# Editing a nanobody against CymR

The starting design is a 116-residue nanobody (VHH) modeled against the HTH-type transcriptional regulator CymR from a Bacillota bacterium. All structures and binding effects here are computed, and none has been tested experimentally.

Target sequence: MKFSTRSEYGLRAMVVLAGIEDATPVSLRQIASLEQISEQYLEQIFMDLKKAELVQSIRGAYGGYLLARDASEISIRQILEVLEGPIFHCECLGKDGEQPSCSFKEEPCIVQVVWRRLQDGMDHILEGMNLRDLQQGKYL

Starting nanobody: EVQLQASGGGLVQAGGSLRLSCAASRSIADMPGPGWYRQAPGKQRELVASIMIFGKKNYPDSVKGRFAISRDNAENTVYLQMNSLKPEDTAVYYCNTLGPGFRAFWGQGTQVTVSS

The predicted pose of the binder on its target:
């Protein structure tokens, strides 16, 4: 299983924002230069991060982006869910709160059991990690 | 490629101070976050201090209030001021810098020994 380039770049950009000390907004151009990511690609990523209220935009000549809340309040699961979308290995697995769509609609599939356990395990791990932990190098 | 040279280590009595320097072979002003790490014999390397490009400094509780990281971009040098040293601070100290993707470039270490 591989995370997309979109999730890699988005996560790296979020770590940059977690490194702001004085609440000074950072422009996408600054992030693009620092991380060697296309500014146009970052615009697409940040549109979704903003819609999910993980970042906030500041308008004006000295504008840019900040985290919407403290980095310790942003789980890695939240970031990856925005950028990867739901992880589906079988049509039987839905997002949280969605009805599964599976050809065996009325009975659990043995394959669904495997994917459910994997998804729950990944969600548990990612919920236990926050952006502050990454910014501080906890897992390096 | 960045070459890093750590210096300033040595033998010091408990309660004393040392200042470590990490000189870079090229500009590190635009790199995400240089830092200092240490490794005592038989232990894993641990973060001692880091400074992010936009100002956030990080210290573990074991050194907070005693150690201070700073950088001088004109000299391409990162400093670690270590005060109130304790014997448990004895370790080899390494500096690093982070490139794009937060990939680390490490310098050679400098020995710090704190006698009781």
């Amino acid at each position: 299983m591989k995370f997309s380039t979109r999730s890699e770049y988005g996560l790296r950009a979020m770590v940059v924002l977690a490194g702001i000390e004085d609440a000074t907004p950072v422009s996408l151009r600054q992030i693009a230069s620092l991380e060697q990511i296309s500014e146009q690609y970052l615009e697409q990523i940040f549109m979704d991060l903003k819609k999910a209220e993980l970042v906030q935009s500041i308008r004006g000549a000295y504008g840019g982006y900040l985290l919407a809340r403290d980095a310790s309040e942003i789980s890695i699961r939240q970031i990856l869910e925005v950028l990867e979308g739901p992880i589906f290995h079988c049509e039987c697995l839905g997002k949280d709160g969605e009805q599964p769509s599976c050809s065996f609609k009325e009975e659990p599939c043995i394959v669904q059991v495997v994917w459910r356990r994997l998804q729950d395990g990944m969600d548990h791990i990612l919920e236990g990690m926050n952006l502050r932990d990454l910014q501080q190098g906890k897992y390096l | 490629e960045v070459q890093l040279q750590a210096s300033g280590g040595g033998l010091v009595q408990a309660g004393g101070s040392l200042r470590l320097s990490c000189a870079a072979s090229r500009s590190i002003a635009d790199m995400p976050g240089p830092g200092w790490y240490r490794q005592a014999p038989g232990k894993q390397r641990e973060l001692v201090a880091s400074i992010m490009i936009f100002g956030k400094k990080n210290y573990p509780d074991s050194v907070k209030g005693r150690f201070a990281i700073s950088r001088d971009n004109a000299e391409n040098t990162v400093y670690l001021q270590m005060n109130s040293l304790k014997p448990e601070d004895t370790a080899v100290y390494y500096c690093n810098t982070l490139g794009p993707g937060f990939r680390a470039f490490w310098g050679q270490g400098t020995q710090v020994t704190v006698s009781s």

Numbering runs sequentially along each chain, not by an antibody scheme. The binder's CDR2 lies across the target's V16, G19, I20, E21, V26 and L34 and reaches Q135 and Q136. CDR3 meets the target's R12, V15, V16, E35 and Q36, while CDR1 touches its L34.

Each variant is built on, and compared with, the current lead, which at first is the starting design. Edited positions always belong to the binder.

## 1. A29→S

A29, in CDR1, has no lasting contact with the target. With serine here, predicted binding is essentially unchanged, and the edit is not kept. S29 also stays clear of the target, so its hydroxyl probably has little to act on.

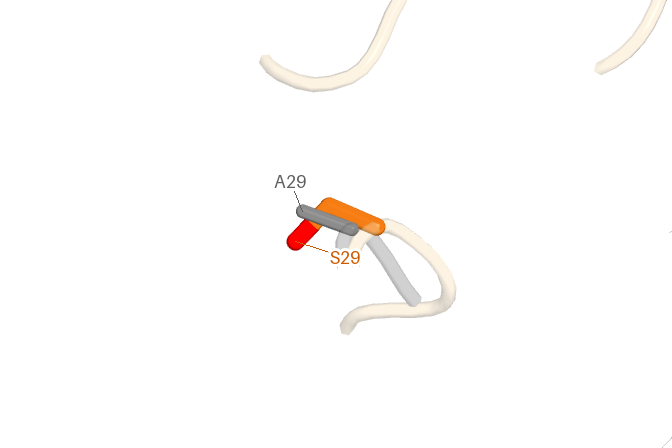
A29→S with no target residue near enough to draw; close-ups show the old side chain in gray, the new one in orange and target residues in blue. Each close-up shows one of several predicted models, with close polar atoms joined by dashes; only those that persist from model to model count as bonds in the text.

## 2. M52→Y

M52, in CDR2, rests against the target's G19 and Q135. Tyrosine is predicted to diminish binding, so methionine stays. The variant cannot be placed reliably on the target, leaving its contacts unknown. A rigid ring may fit poorly where a flexible chain lies close to a helix.

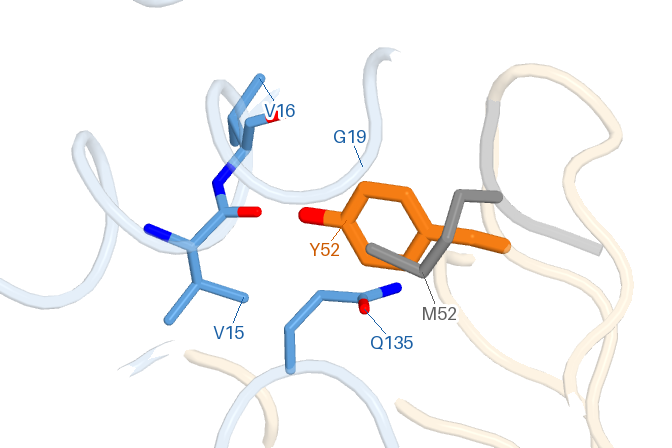
M52→Y with target residues V15, V16, G19 and Q135.

## 3. M52→L

Leucine keeps the hydrophobic character of the methionine that touches target G19 and Q135, but is shorter and branched. This variant is predicted to bind worse and is dropped. It yields no dependable binding geometry, though the result suggests that hydrophobicity alone is not enough here.

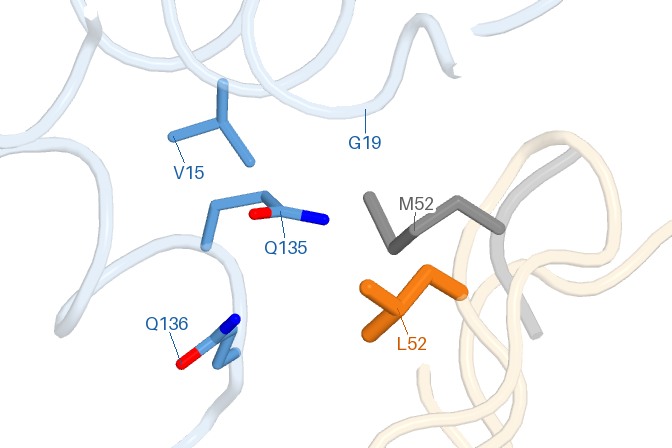
M52→L with target residues V15, G19, Q135 and Q136.

## 4. M52→S

Serine puts a small polar group in place of methionine's contact with target G19 and Q135. Predicted affinity decreases, and M52 remains. Again the modeled placement is uncertain. Since aromatic, branched and small replacements all lose ground, the site may depend on methionine's combination of reach and flexibility.

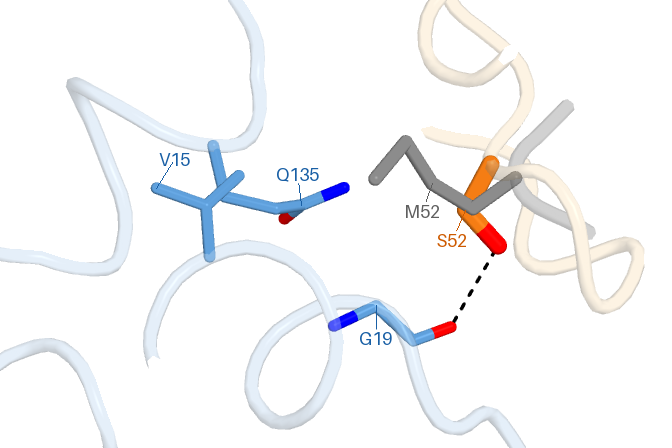
M52→S with target residues V15, G19 and Q135.

## 5. F102→L

The ring of F102, in CDR3, covers the target's R12, V15 and V16. With leucine, predicted binding is weaker, so the edit is discarded. No trustworthy arrangement of the complex emerges. A smaller aliphatic side chain plausibly covers the valines less completely than a flat ring.

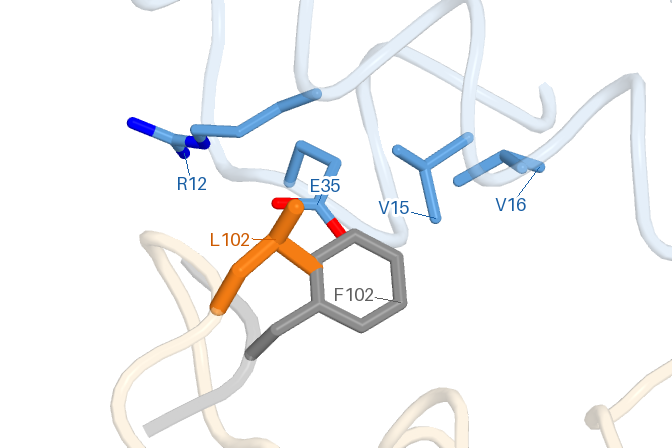
F102→L with target residues R12, V15, V16 and E35.

## 6. F54→L

F54, in CDR2, sits on a hydrophobic patch formed by target V16, I20 and V26, and its backbone hydrogen-bonds to that of target E21. Leucine is predicted to diminish binding and is not adopted. Its contacts cannot be read with confidence, but it may be too small to span the patch.

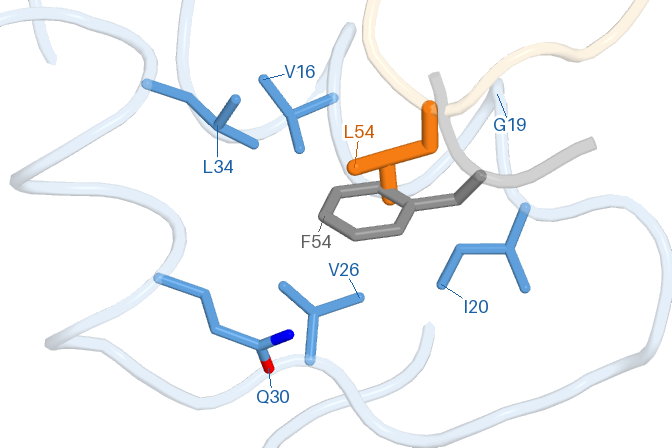
F54→L with target residues V16, G19, I20, V26, Q30 and L34.

## 7. P32→N

P32, in CDR1, leans on the target's L34. Asparagine is predicted to boost binding by a large margin, and this variant becomes the current lead. N32 touches the same leucine, so the contacts do not explain the gain. One possibility is that removing proline's backbone constraint lets CDR1 settle more comfortably.

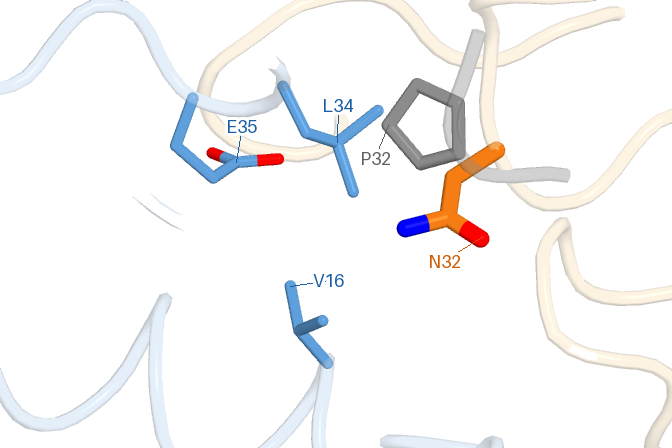
P32→N with target residues V16, L34 and E35.

## 8. A29→S

The serine edit is now made alongside N32, with A29 still out of steady contact with the target. Predicted affinity stays about level, and alanine is retained. S29 again finds no partner, consistent with a position outside the interface.

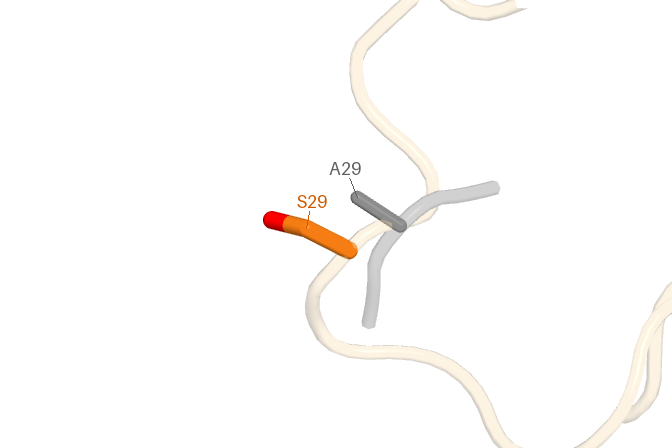
A29→S in the N32 background, with no target residue near enough to draw.

## 9. G101→F

G101, in CDR3, uses its backbone to hydrogen-bond with the target's E35. The phenylalanine variant is predicted to bind worse, so glycine stays.

F101 touches target R12, E35 and Q36, and binder K56 gains packing against target E21 and R132. However, the backbone bond disappears, and binder P100 loses its contacts with target E35 and Q36. The added bulk seems to disturb the loop's close fit.

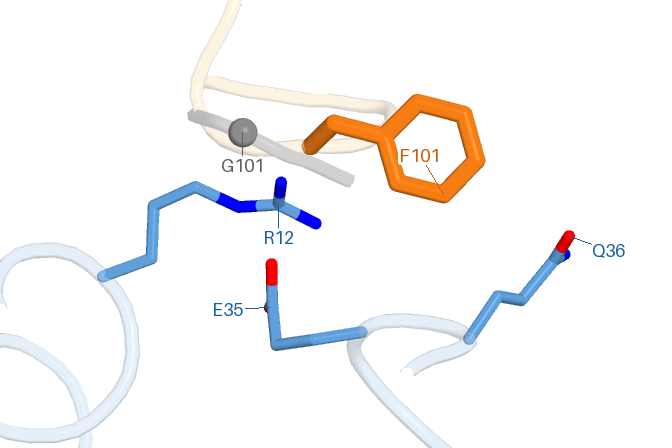
G101→F with target residues R12, E35 and Q36.

## 10. F54→D

In the current lead, F54 contacts target V16, I20, V26 and Q30 and keeps its backbone bond to target E21. With aspartate, predicted binding is far weaker, and the edit is rejected. The variant has no convincing placement. Losing the ring likely uncovers the hydrophobic patch, and a negative charge is a poor match for that surface and the nearby glutamate.

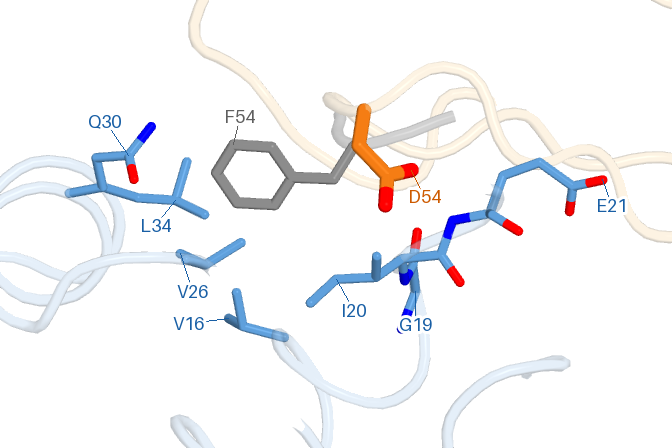
F54→D laid onto the earlier design's pose, with target residues V16, G19, I20, E21, V26, Q30 and L34.

## 11. N58→L

N58, in CDR2, hydrogen-bonds to the target's Q135 and lies against its Q136. Predicted affinity decreases sharply with leucine, and asparagine is kept.

L58 touches both glutamines, but its side chain cannot hydrogen-bond. Target E21 also loses its backbone bond with binder F54 and its salt bridge with binder K56, which now merely packs against it. Binder N32 gains a hydrogen bond to target E35, evidently too little to compensate. N58 may help hold the rest of CDR2 in register.

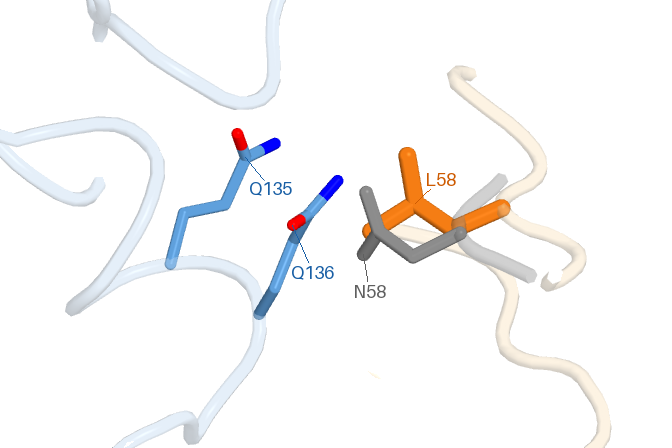
N58→L with target residues Q135 and Q136.

## 12. P100→R

P100, in CDR3, nestles against the target's E35 and Q36. The arginine variant is predicted to bind about as well, and the current lead stands. R100 preserves both contacts, and binder N32 forms a hydrogen bond to target E35. The new positive charge also lies near target R12, where repulsion may offset any benefit.

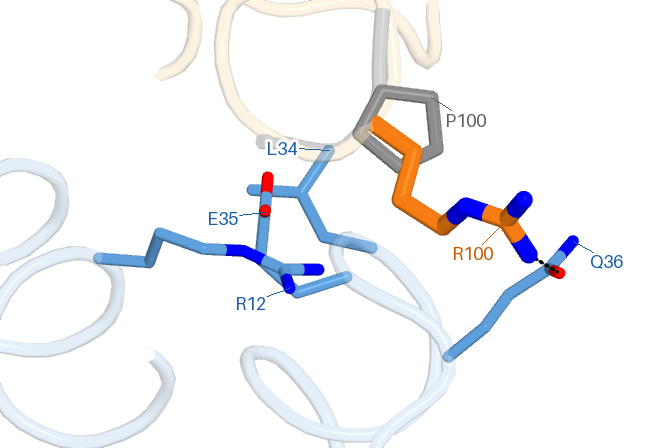
P100→R with target residues R12, L34, E35 and Q36.

## 13. F102→Y

This edit adds a hydroxyl to the ring that contacts target R12, V15 and V16. It is predicted to diminish binding and is not carried forward. Y102 still touches V15, but leaves R12 and V16 to lie against target Q135 and hydrogen-bond to its backbone. The hydroxyl may draw the ring away from a more useful hydrophobic seat.

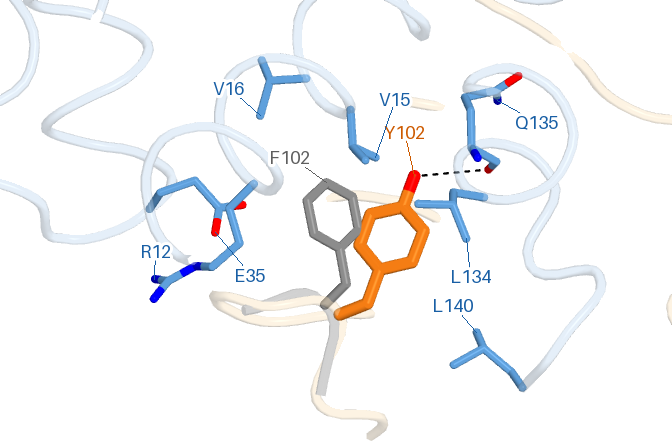
F102→Y with target residues R12, V15, V16, E35, L134, Q135 and L140.

## 14. P34→M

The binder's P34, in CDR1, makes no persistent target contact. With methionine, predicted binding is stronger, and this variant takes over as the current lead, carrying N32 and M34.

M34 does not engage the target either, but binder N32 now hydrogen-bonds to target E35. That bond also appears in variants 11 and 12, which bring no improvement, so it is not a sufficient explanation. The effect is probably indirect, through the shape or support of CDR1.

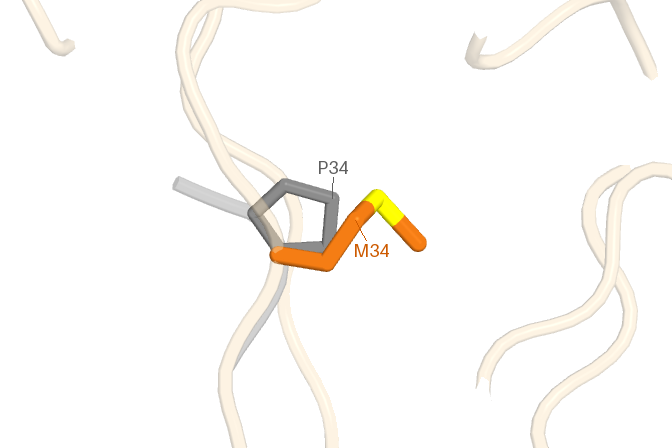
P34→M with no target residue near enough to draw.

## 15. G101→I

Isoleucine replaces the glycine whose backbone bonds to target E35. Predicted affinity decreases, and G101 stays.

I101 contacts target R12, E35 and Q36. The binder's M52, L98 and F102 also pick up contacts with target Q135, L140 and R12, respectively. Yet, as with phenylalanine, the backbone bond is lost and binder P100 parts from target E35 and Q36. Glycine's small size and backbone freedom appear to matter more than extra packing.

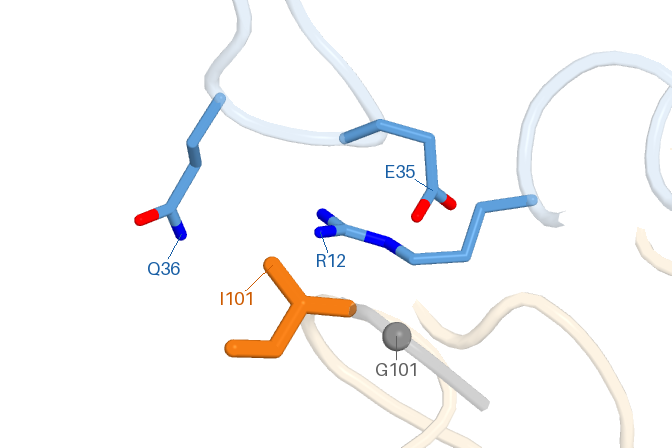
G101→I with target residues R12, E35 and Q36.

## 16. F54→Y

Tyrosine extends the ring lying on target V16, I20 and V26, at the position whose backbone bonds to target E21. Predicted binding changes little, and the current lead keeps phenylalanine. Y54 reproduces all these interactions. Set beside leucine and aspartate, this suggests that the aromatic ring is the important feature and that a hydroxyl is tolerated.

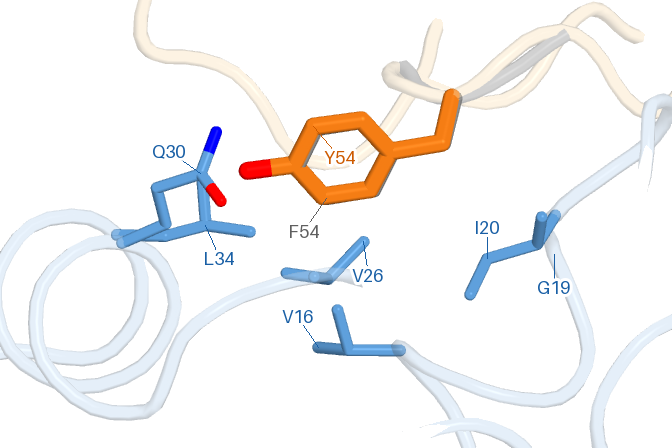
F54→Y with target residues V16, G19, I20, V26, Q30 and L34.

## 17. F102→L

Leucine returns in the N32 and M34 background, where F102 rests on target V15 and V16. The variant is predicted to bind worse and is set aside.

L102 touches target R12, V15 and E35, with a backbone hydrogen bond to E35, but misses V16. Binder Y37 gains a bond to the backbone of target G137 and a contact with target L140, while binder L47 meets target Q136. Meanwhile, binder N58 loses its bond to target Q135, and binder P100 leaves target E35. The nanobody appears to shift, and since tyrosine also gives up V16, that contact may be what favors phenylalanine.

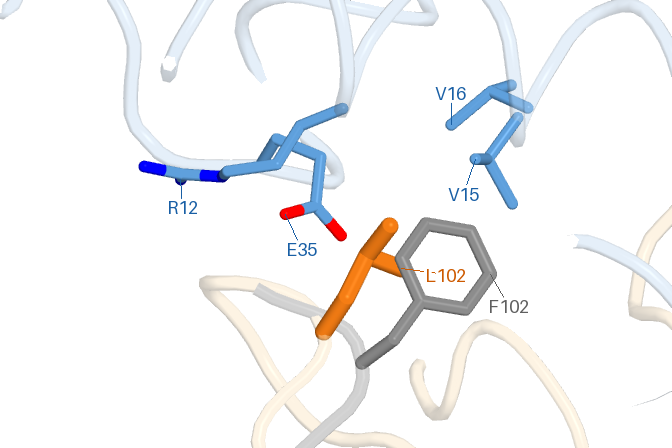
F102→L in the N32 and M34 background, with target residues R12, V15, V16 and E35.

## The resulting design

The best design overall is variant 14, which carries P32→N + P34→M. It is predicted to bind far better than the starting design, with moderate confidence in the modeled interface.

Final nanobody: EVQLQASGGGLVQAGGSLRLSCAASRSIADMNGMGWYRQAPGKQRELVASIMIFGKKNYPDSVKGRFAISRDNAENTVYLQMNSLKPEDTAVYYCNTLGPGFRAFWGQGTQVTVSS

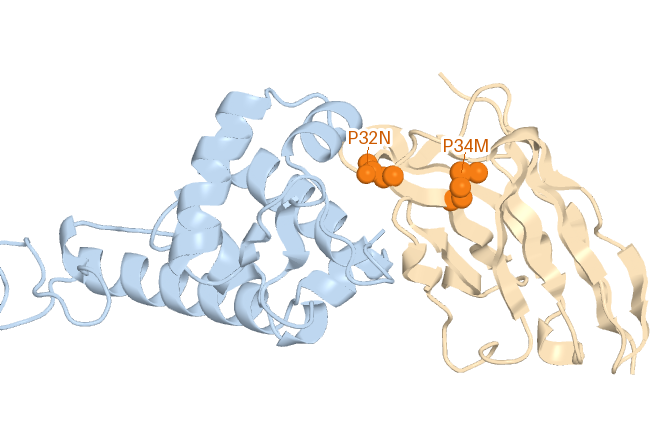
The final complex, with the target in pale blue, the binder in pale orange and the side chains that differ from the start as orange spheres.

## What CymR wants from a binder

The predictions favor aromatic cover for the target's hydrophobic surface: phenylalanine or tyrosine at binder position 54 over V16, I20 and V26, and phenylalanine at 102 over V15 and V16. Flexible methionine is preferred at binder position 52, against target G19.

Around this core, the models favor keeping the polar anchors. Binder N58 bonds to target Q135, and binder G101 to target E35 through its backbone. Binder K56, never itself edited, forms a salt bridge with target E21 and a backbone bond with target G19. In CDR1, asparagine at 32 and methionine at 34 are favored over proline, possibly for reasons of loop shape. Serine at 29 and arginine at 100 make little predicted difference.

The predictions argue against leucine or aspartate at binder position 54, leucine or tyrosine at 102, and tyrosine, leucine or serine at 52. They also disfavor bulk at 101 and a hydrophobic substitute for N58, where new contacts come at the cost of existing hydrogen bonds.